# Editing a minibinder against a clostridial Se/S carrier-like protein

The target is a putative Se/S carrier protein-like domain-containing protein from Clostridia.

Target sequence, possibly a single domain: MNDYIATFHTHLAAIMAHRALSALNVSARMMPVPRALSSSCGTCVRYSADDANTKAMGEDCESVFIVHPGKKEEYELIYSQE

Starting binder: NIELIKENEEELLELVKSNERVREYFREKPGLELVDKEYFERANSVRFEFESPETGDELDVVIARVDGIITVLVRFGGGASDFIFFEIEFNQ

Modelled complex:
Amino acid sequence: MNDYIATFHTHLAAIMAHRALSALNVSARMMPVPRALSSSCGTCVRYSADDANTKAMGEDCESVFIVHPGKKEEYELIYSQE
Amino acid sequence: NIELIKENEEELLELVKSNERVREYFREKPGLELVDKEYFERANSVRFEFESPETGDELDVVIARVDGIITVLVRFGGGASDFIFFEIEFNQ
Repeated sequence: MNDYIATFHTHLAAIMAHRALSALNVSARMMPVPRALSSSCGTCVRYSADDANTKAMGEDCESVFIVHPGKKEEYELIYSQE
Repeated sequence: NIELIKENEEELLELVKSNERVREYFREKPGLELVDKEYFERANSVRFEFESPETGDELDVVIARVDGIITVLVRFGGGASDFIFFEIEFNQ
């Protein structure tokens, strides 16, 4: 079980990803991108799952990070597409 | 297009501040100041970052328009676990 943050190129992409994760019964919430990260749209999805579920994110997913609360490197990049 | 947001950003931000939780947060933390604003043209959204220079308290707001609906995301503080989402009807 990991905490993930996915960023997107558009707000609509974040909405669609949130809906897709919810349909899979993944605990997911939309929020502003943390200040330590940057993104093309300022909106991200934070979710808890055993798997990053990158296929459910769609083609407009920008990056996916594992969240390590309280660690020096709190966000670990695990997926990125150009 | 982002023009509706740009043309109405002051009114939209006031509507965000009228949300009970957001209003209470500003009241509890009167030192909060707008420290950054960024437009995301492709995403049809704007991000406002507030911070208290004296206490380090934070508030982040994202306002976006999707299919005629205005969505608002607010993060309270520096953590990623205290946030709200709501929609505003804004007819122009």

Nothing here was tested at the bench: the structures and all effects on binding are computed predictions.

## The binder's first and fifth strands

The first mutant, F40→L, is computed to be unfavorable relative to the parent, meaning the best design so far. In the binder's first strand, F40 rests against the target loop S40, C41 and G42. With leucine, the binder cannot be placed reliably. The aromatic ring may cover this run of small residues better than a branched side chain does.

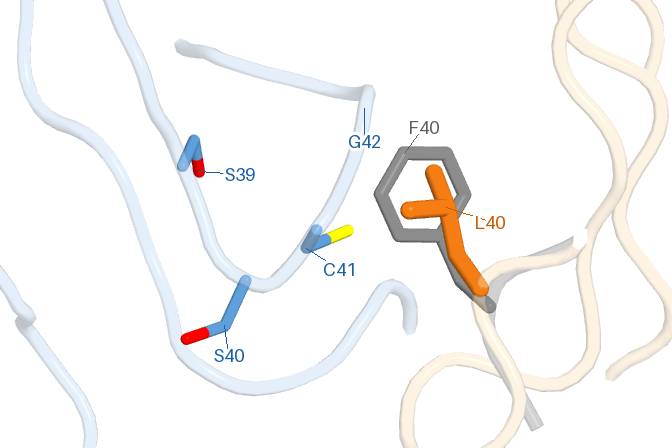
F40→L beside target S39, S40, C41 and G42, with the old side chain gray, the new one orange and target residues blue. In every panel, a dashed line is a polar contact in that particular model; the description keeps to bonds found in a majority of the models.

F83→M, in the fifth strand, is also computed to be unfavorable. The parent's F83 lies against target R29 and M31 and hydrogen-bonds to R29 through its backbone. Methionine keeps the position hydrophobic, but gives no dependable model of the complex, so the cause stays open.

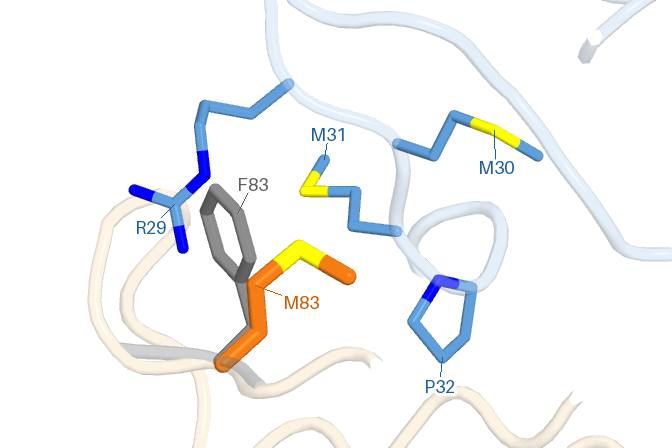
F83→M overlaid on the parent's pose, near target R29, M30, M31 and P32.

## Around target R46, R35 and R29

For D36→S + S81→E, the computed effect is neutral, and the parent is retained. Binder position 36, in the first strand, has no lasting contact with either side chain. In a binder loop, S81 only grazes target R46, whereas glutamate forms a salt bridge with it. A new charge pair thus need not improve a design.

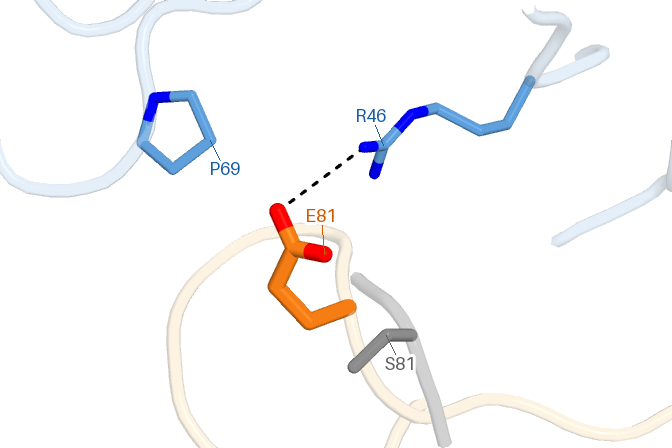
S81→E with target R46 and P69.

The third-strand edit D60→W is computed to be unfavorable. Binder D60 sits against target R35 and forms a salt bridge with it. Tryptophan removes the charge and adds much bulk, and the binder's placement becomes uncertain. Either change could be responsible.

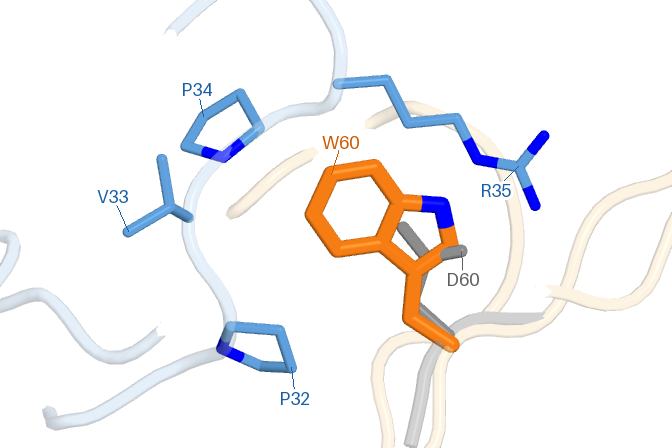
D60→W overlaid on the parent's pose, beside target P32, V33, P34 and R35.

F83→S is computed to be favorable, and this mutant becomes the parent. Serine only brushes target R29, M30 and M31, giving up the packing that phenylalanine provides. The contacts alone do not explain the gain, although a small polar residue may let the fifth strand settle more comfortably against the target.

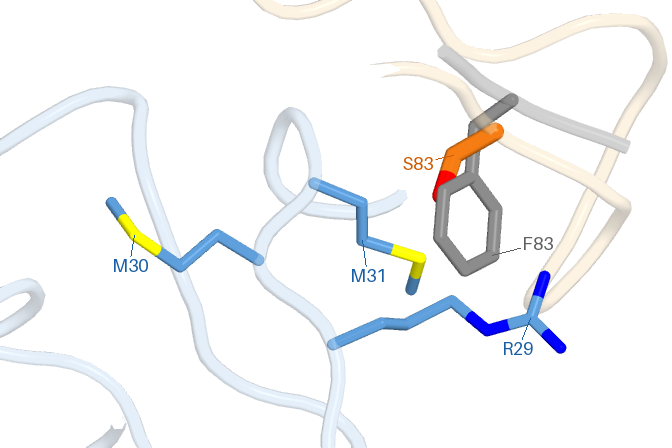
F83→S next to target R29, M30 and M31.

In the second strand, E51→D is computed to be favorable and is carried forward. Both acids form a salt bridge with target R35, but aspartate is one methylene shorter and may hold the charge with less flexibility. Elsewhere, binder R42 gains contact with target H9 and the backbone of binder A80 bonds to target R29, while binder V66 leaves target I15. The benefit could therefore involve a broader shift in fit.

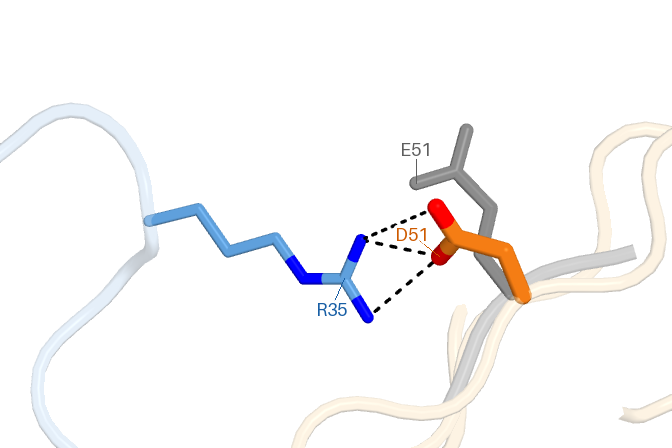
E51→D with target R35.

The mutant E58→H + R75→H is computed to be strongly unfavorable. In the parent, third-strand E58 forms a salt bridge with target R35, while fourth-strand R75 lies on target M31 and P32, close to the like charge of R35. No reliable arrangement emerges with the two histidines. Losing the acid is a plausible cause, but the paired edits cannot establish that.

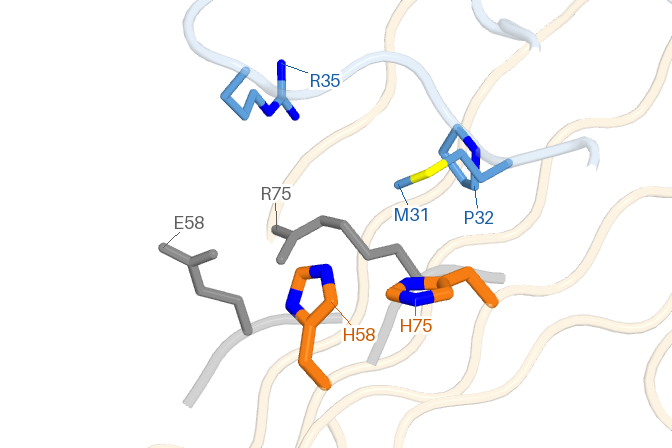
E58→H + R75→H near target M31, P32 and R35.

A strongly unfavorable effect is computed for D60→Q. The parent's aspartate touches target P32 and R35 and pairs with the arginine's charge; with glutamine, the complex is not modelled convincingly. Glutamine is polar and much smaller than tryptophan, which suggests that the missing charge matters beyond any problem of bulk.

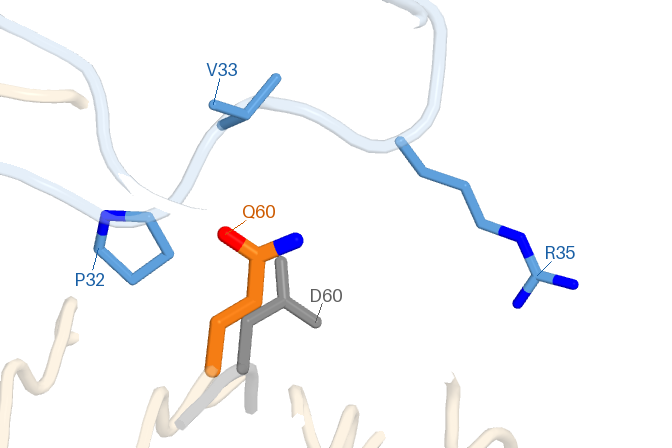
D60→Q beside target P32, V33 and R35.

R75→Q is computed to be neutral and is not kept. Glutamine still touches target P32, loses the contact with target M31 and removes a positive charge near target R35. Relief from repulsion may offset the lost packing, or neither may matter much. Since this binder arginine is replaceable, suspicion in the double histidine mutant leans toward E58→H, though R75→H is untested alone.

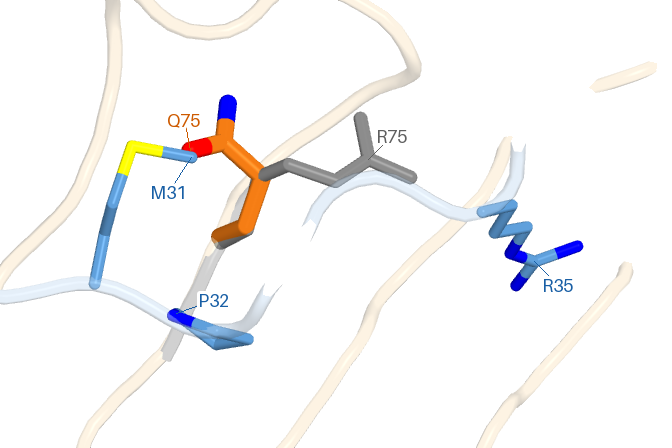
R75→Q with target M31, P32 and R35.

## The target helix at H11

T71→Q, in the fourth strand, is computed to be favorable and joins the parent. Threonine hydrogen-bonds to target H11 in the starting design, but by this stage merely rests against it. Glutamine makes a hydrogen bond again, perhaps because its longer side chain reaches the imidazole ring more easily. Binder V66 also regains target I15, while the links from binder R42 to target H9 and from binder A80 to target R29 disappear.

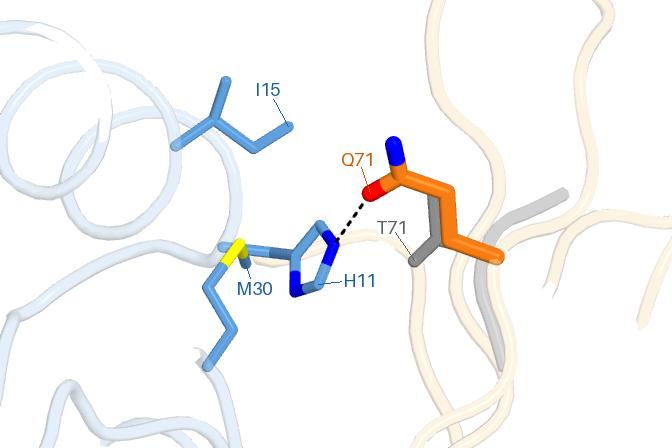
T71→Q among target H11, I15 and M30.

On the third strand, A64→Q is computed to be strongly unfavorable. Alanine sits against target H11, and glutamine keeps that contact while adding a hydrogen bond. The backbone of binder L59 gains a bond to target R35, and binder A43 loses target T10. These contacts do not account for so large a penalty; the long side chain may crowd H11 and shift the binder.

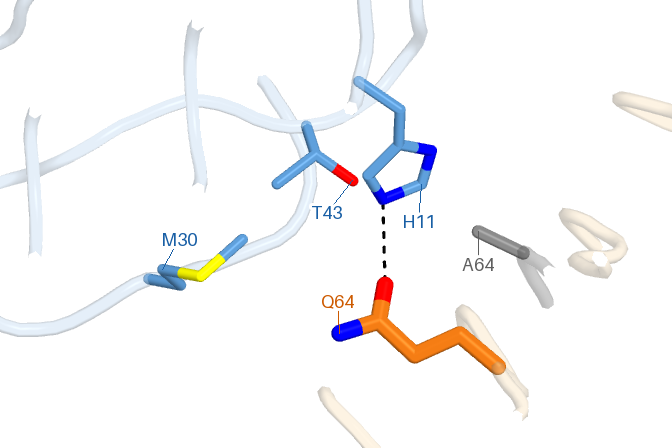
A64→Q with target H11, M30 and T43.

## The target stretch from R29 to G42

The reversal S83→F is computed to be strongly unfavorable. In the current parent, serine hydrogen-bonds to target R29, whereas the restored phenylalanine lies against target M30 instead. Exchanges in both directions now favor serine, suggesting that a small hydroxyl suits this spot better than a large hydrophobic group.

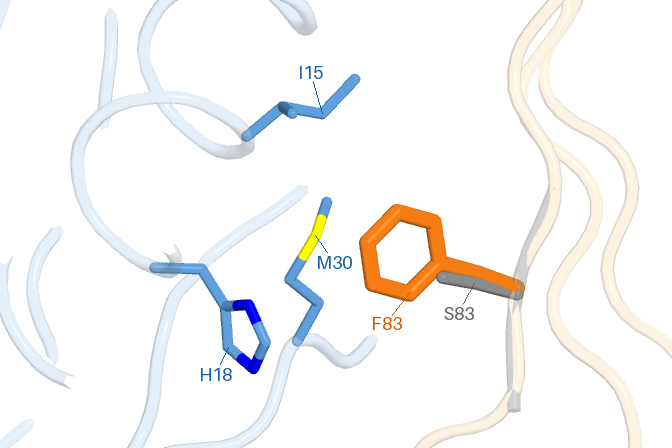
S83→F with the parent overlaid on the mutant's pose, near target I15, H18 and M30.

Made in the current parent, F40→L is again computed to be unfavorable. This time the complex can be read: leucine scarcely reaches target S40, C41 and G42, supporting the idea that the ring's breadth is useful. Binder R42 picks up target H9, but binder A43 and R75 lose target T10 and M31, respectively.

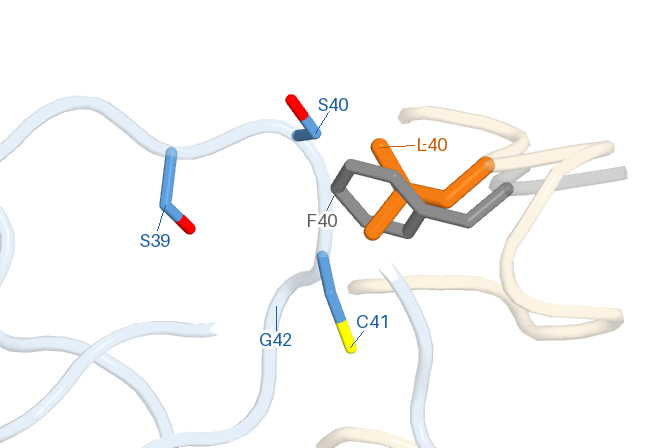
F40→L alongside target S39, S40, C41 and G42.

Together, D60→S + S81→Q are computed to be unfavorable. Binder S60 keeps contact with target P32 but loses the salt bridge to target R35, while binder Q81 gains a backbone hydrogen bond to target R29. Among other losses, binder R47 no longer bonds to the backbone of target V33. The earlier mutants at position 60 make the missing acid the likelier cause, though this pair does not isolate it.

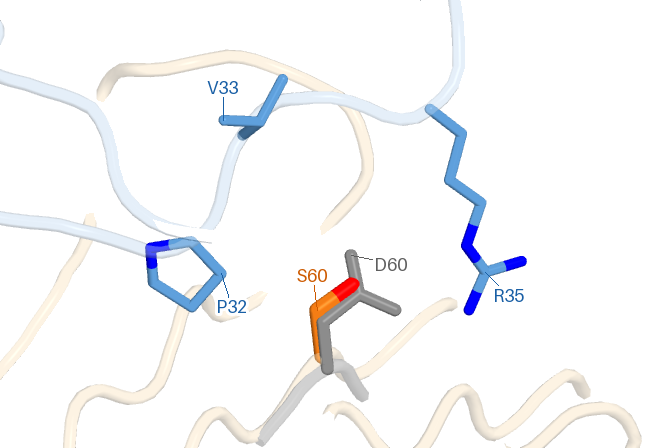
D60→S near target P32, V33 and R35.

## The binder's loops and middle strands

A64→T is computed to make little difference, so alanine stays. Threonine rests on target H11 just as alanine does, and elsewhere binder R75 slips off target M31. Set beside the glutamine mutant, this suggests room for a compact side chain but not a long one.

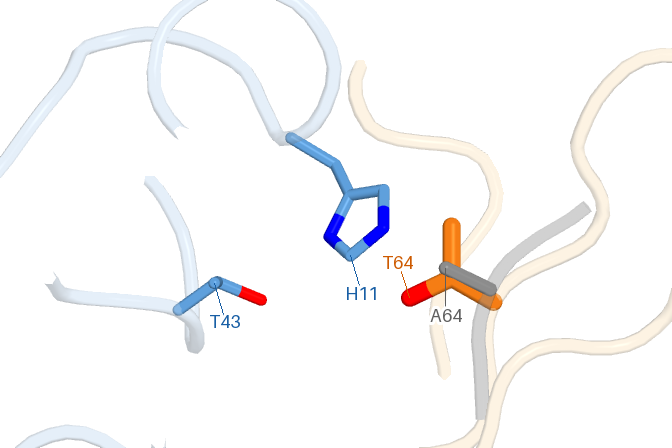
A64→T beside target H11 and T43.

The computed outcome of A43→Q + F50→D is neutral, and neither edit is kept. In a binder loop, Q43 retains alanine's contacts with target T10 and C41 and adds a hydrogen bond to the backbone of target H11. In the second strand, D50 forms a salt bridge with target R35 in place of F50's backbone hydrogen bond. Although several other contacts appear, binder D51 loses its own bridge to R35, so the neighboring acids may simply be trading a partner.

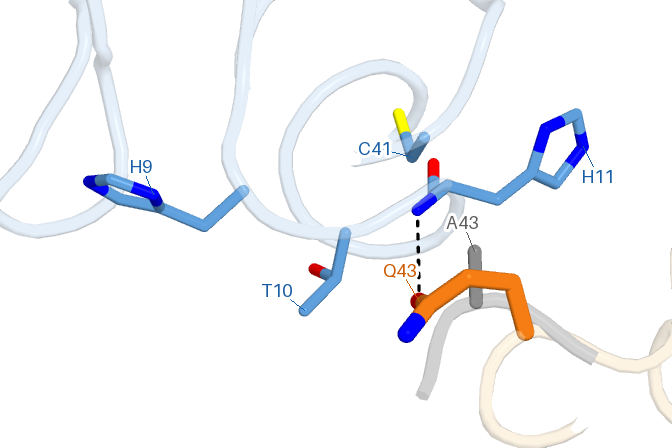
A43→Q with target H9, T10, H11 and C41.

S81→T is likewise computed to be neutral, leaving the parent unchanged. Where serine skims target R46, threonine makes a backbone hydrogen bond to target R29, and binder R75 loses target M31. This loop position seems able to switch contacts with little consequence.

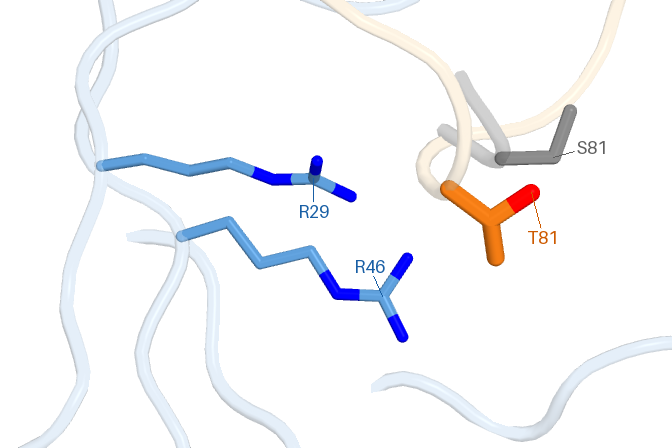
S81→T near target R29 and R46.

For D60→L, the computed effect is strongly unfavorable. Leucine branches much as aspartate does, but cannot replace its salt bridge to target R35, and the binder finds no well-defined position. Similar shape is apparently no substitute for charge here.

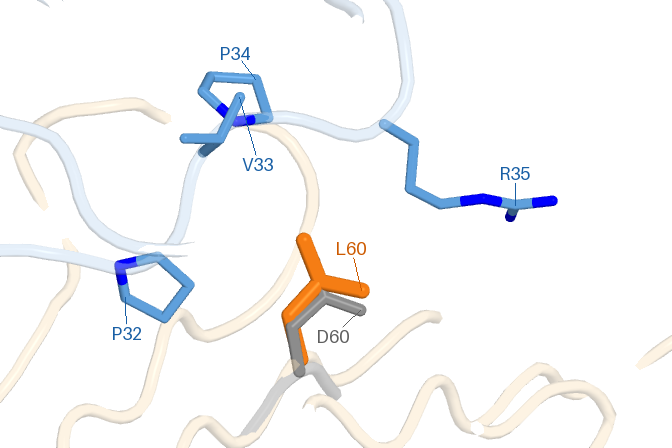
D60→L beside target P32, V33, P34 and R35.

A43→S + V66→H is computed to be favorable, and both edits are kept. Binder S43 exchanges alanine's contacts with target T10 and C41 for packing against target H11 and a hydrogen bond to its backbone. In the third strand, H66 lies against target I15, as valine does in the parent. The hydroxyl may anchor the loop, and the ring may cover I15 better, but neither edit can be credited alone.

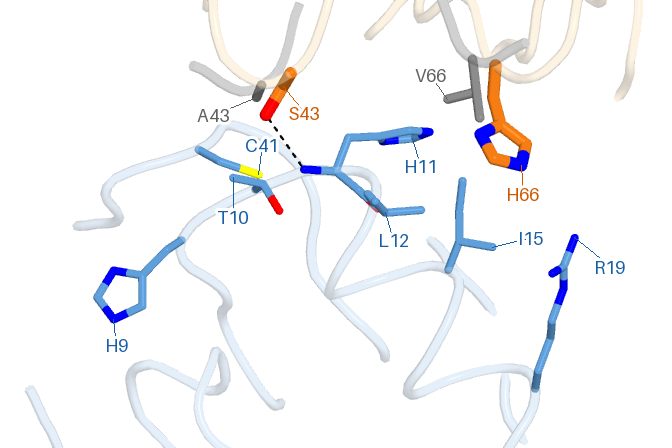
A43→S + V66→H among target H9, T10, H11, L12, I15, R19 and C41.

## The whole interface

The best design carries A43→S + E51→D + V66→H + T71→Q + F83→S. It is computed to be far more favorable than the start, and its interface is predicted with confidence.

Its sequence: NIELIKENEEELLELVKSNERVREYFREKPGLELVDKEYFERSNSVRFEFDSPETGDELDVVIARHDGIIQVLVRFGGGASDSIFFEIEFNQ

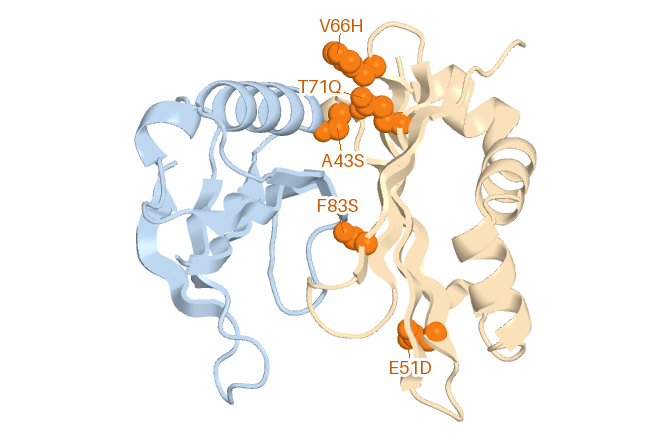
The final complex, with the target pale blue, the binder pale orange and side chains that differ from the start as orange spheres.

The predictions favor a cluster of acids around target R35, supplied by binder E49, D51, E58 and D60. The evidence is firmest for D60, where every mutant lacking the aspartate fares worse. At binder position 51 the shorter acid is preferred, while a further acid at 50, tried only in a pair, brings no net gain.

For packing, they favor the aromatic binder F40 over leucine against target S40, C41 and G42. Binder V62 and L73 provide hydrophobic contact around target P32, though neither is tested by an edit. At target H11, the preferred arrangement is a hydrogen-bonding glutamine at binder position 71 and a compact residue at 64, with binder S43 and H66 supported only as a pair. Near target R29, binder position 83 does best with serine, while positions 75 and 81 tolerate some polar replacements.

The predictions argue against removing the charge at binder position 60, putting a long side chain at 64 or a bulky hydrophobic one at 83, and assuming that every added hydrogen bond or salt bridge is an improvement.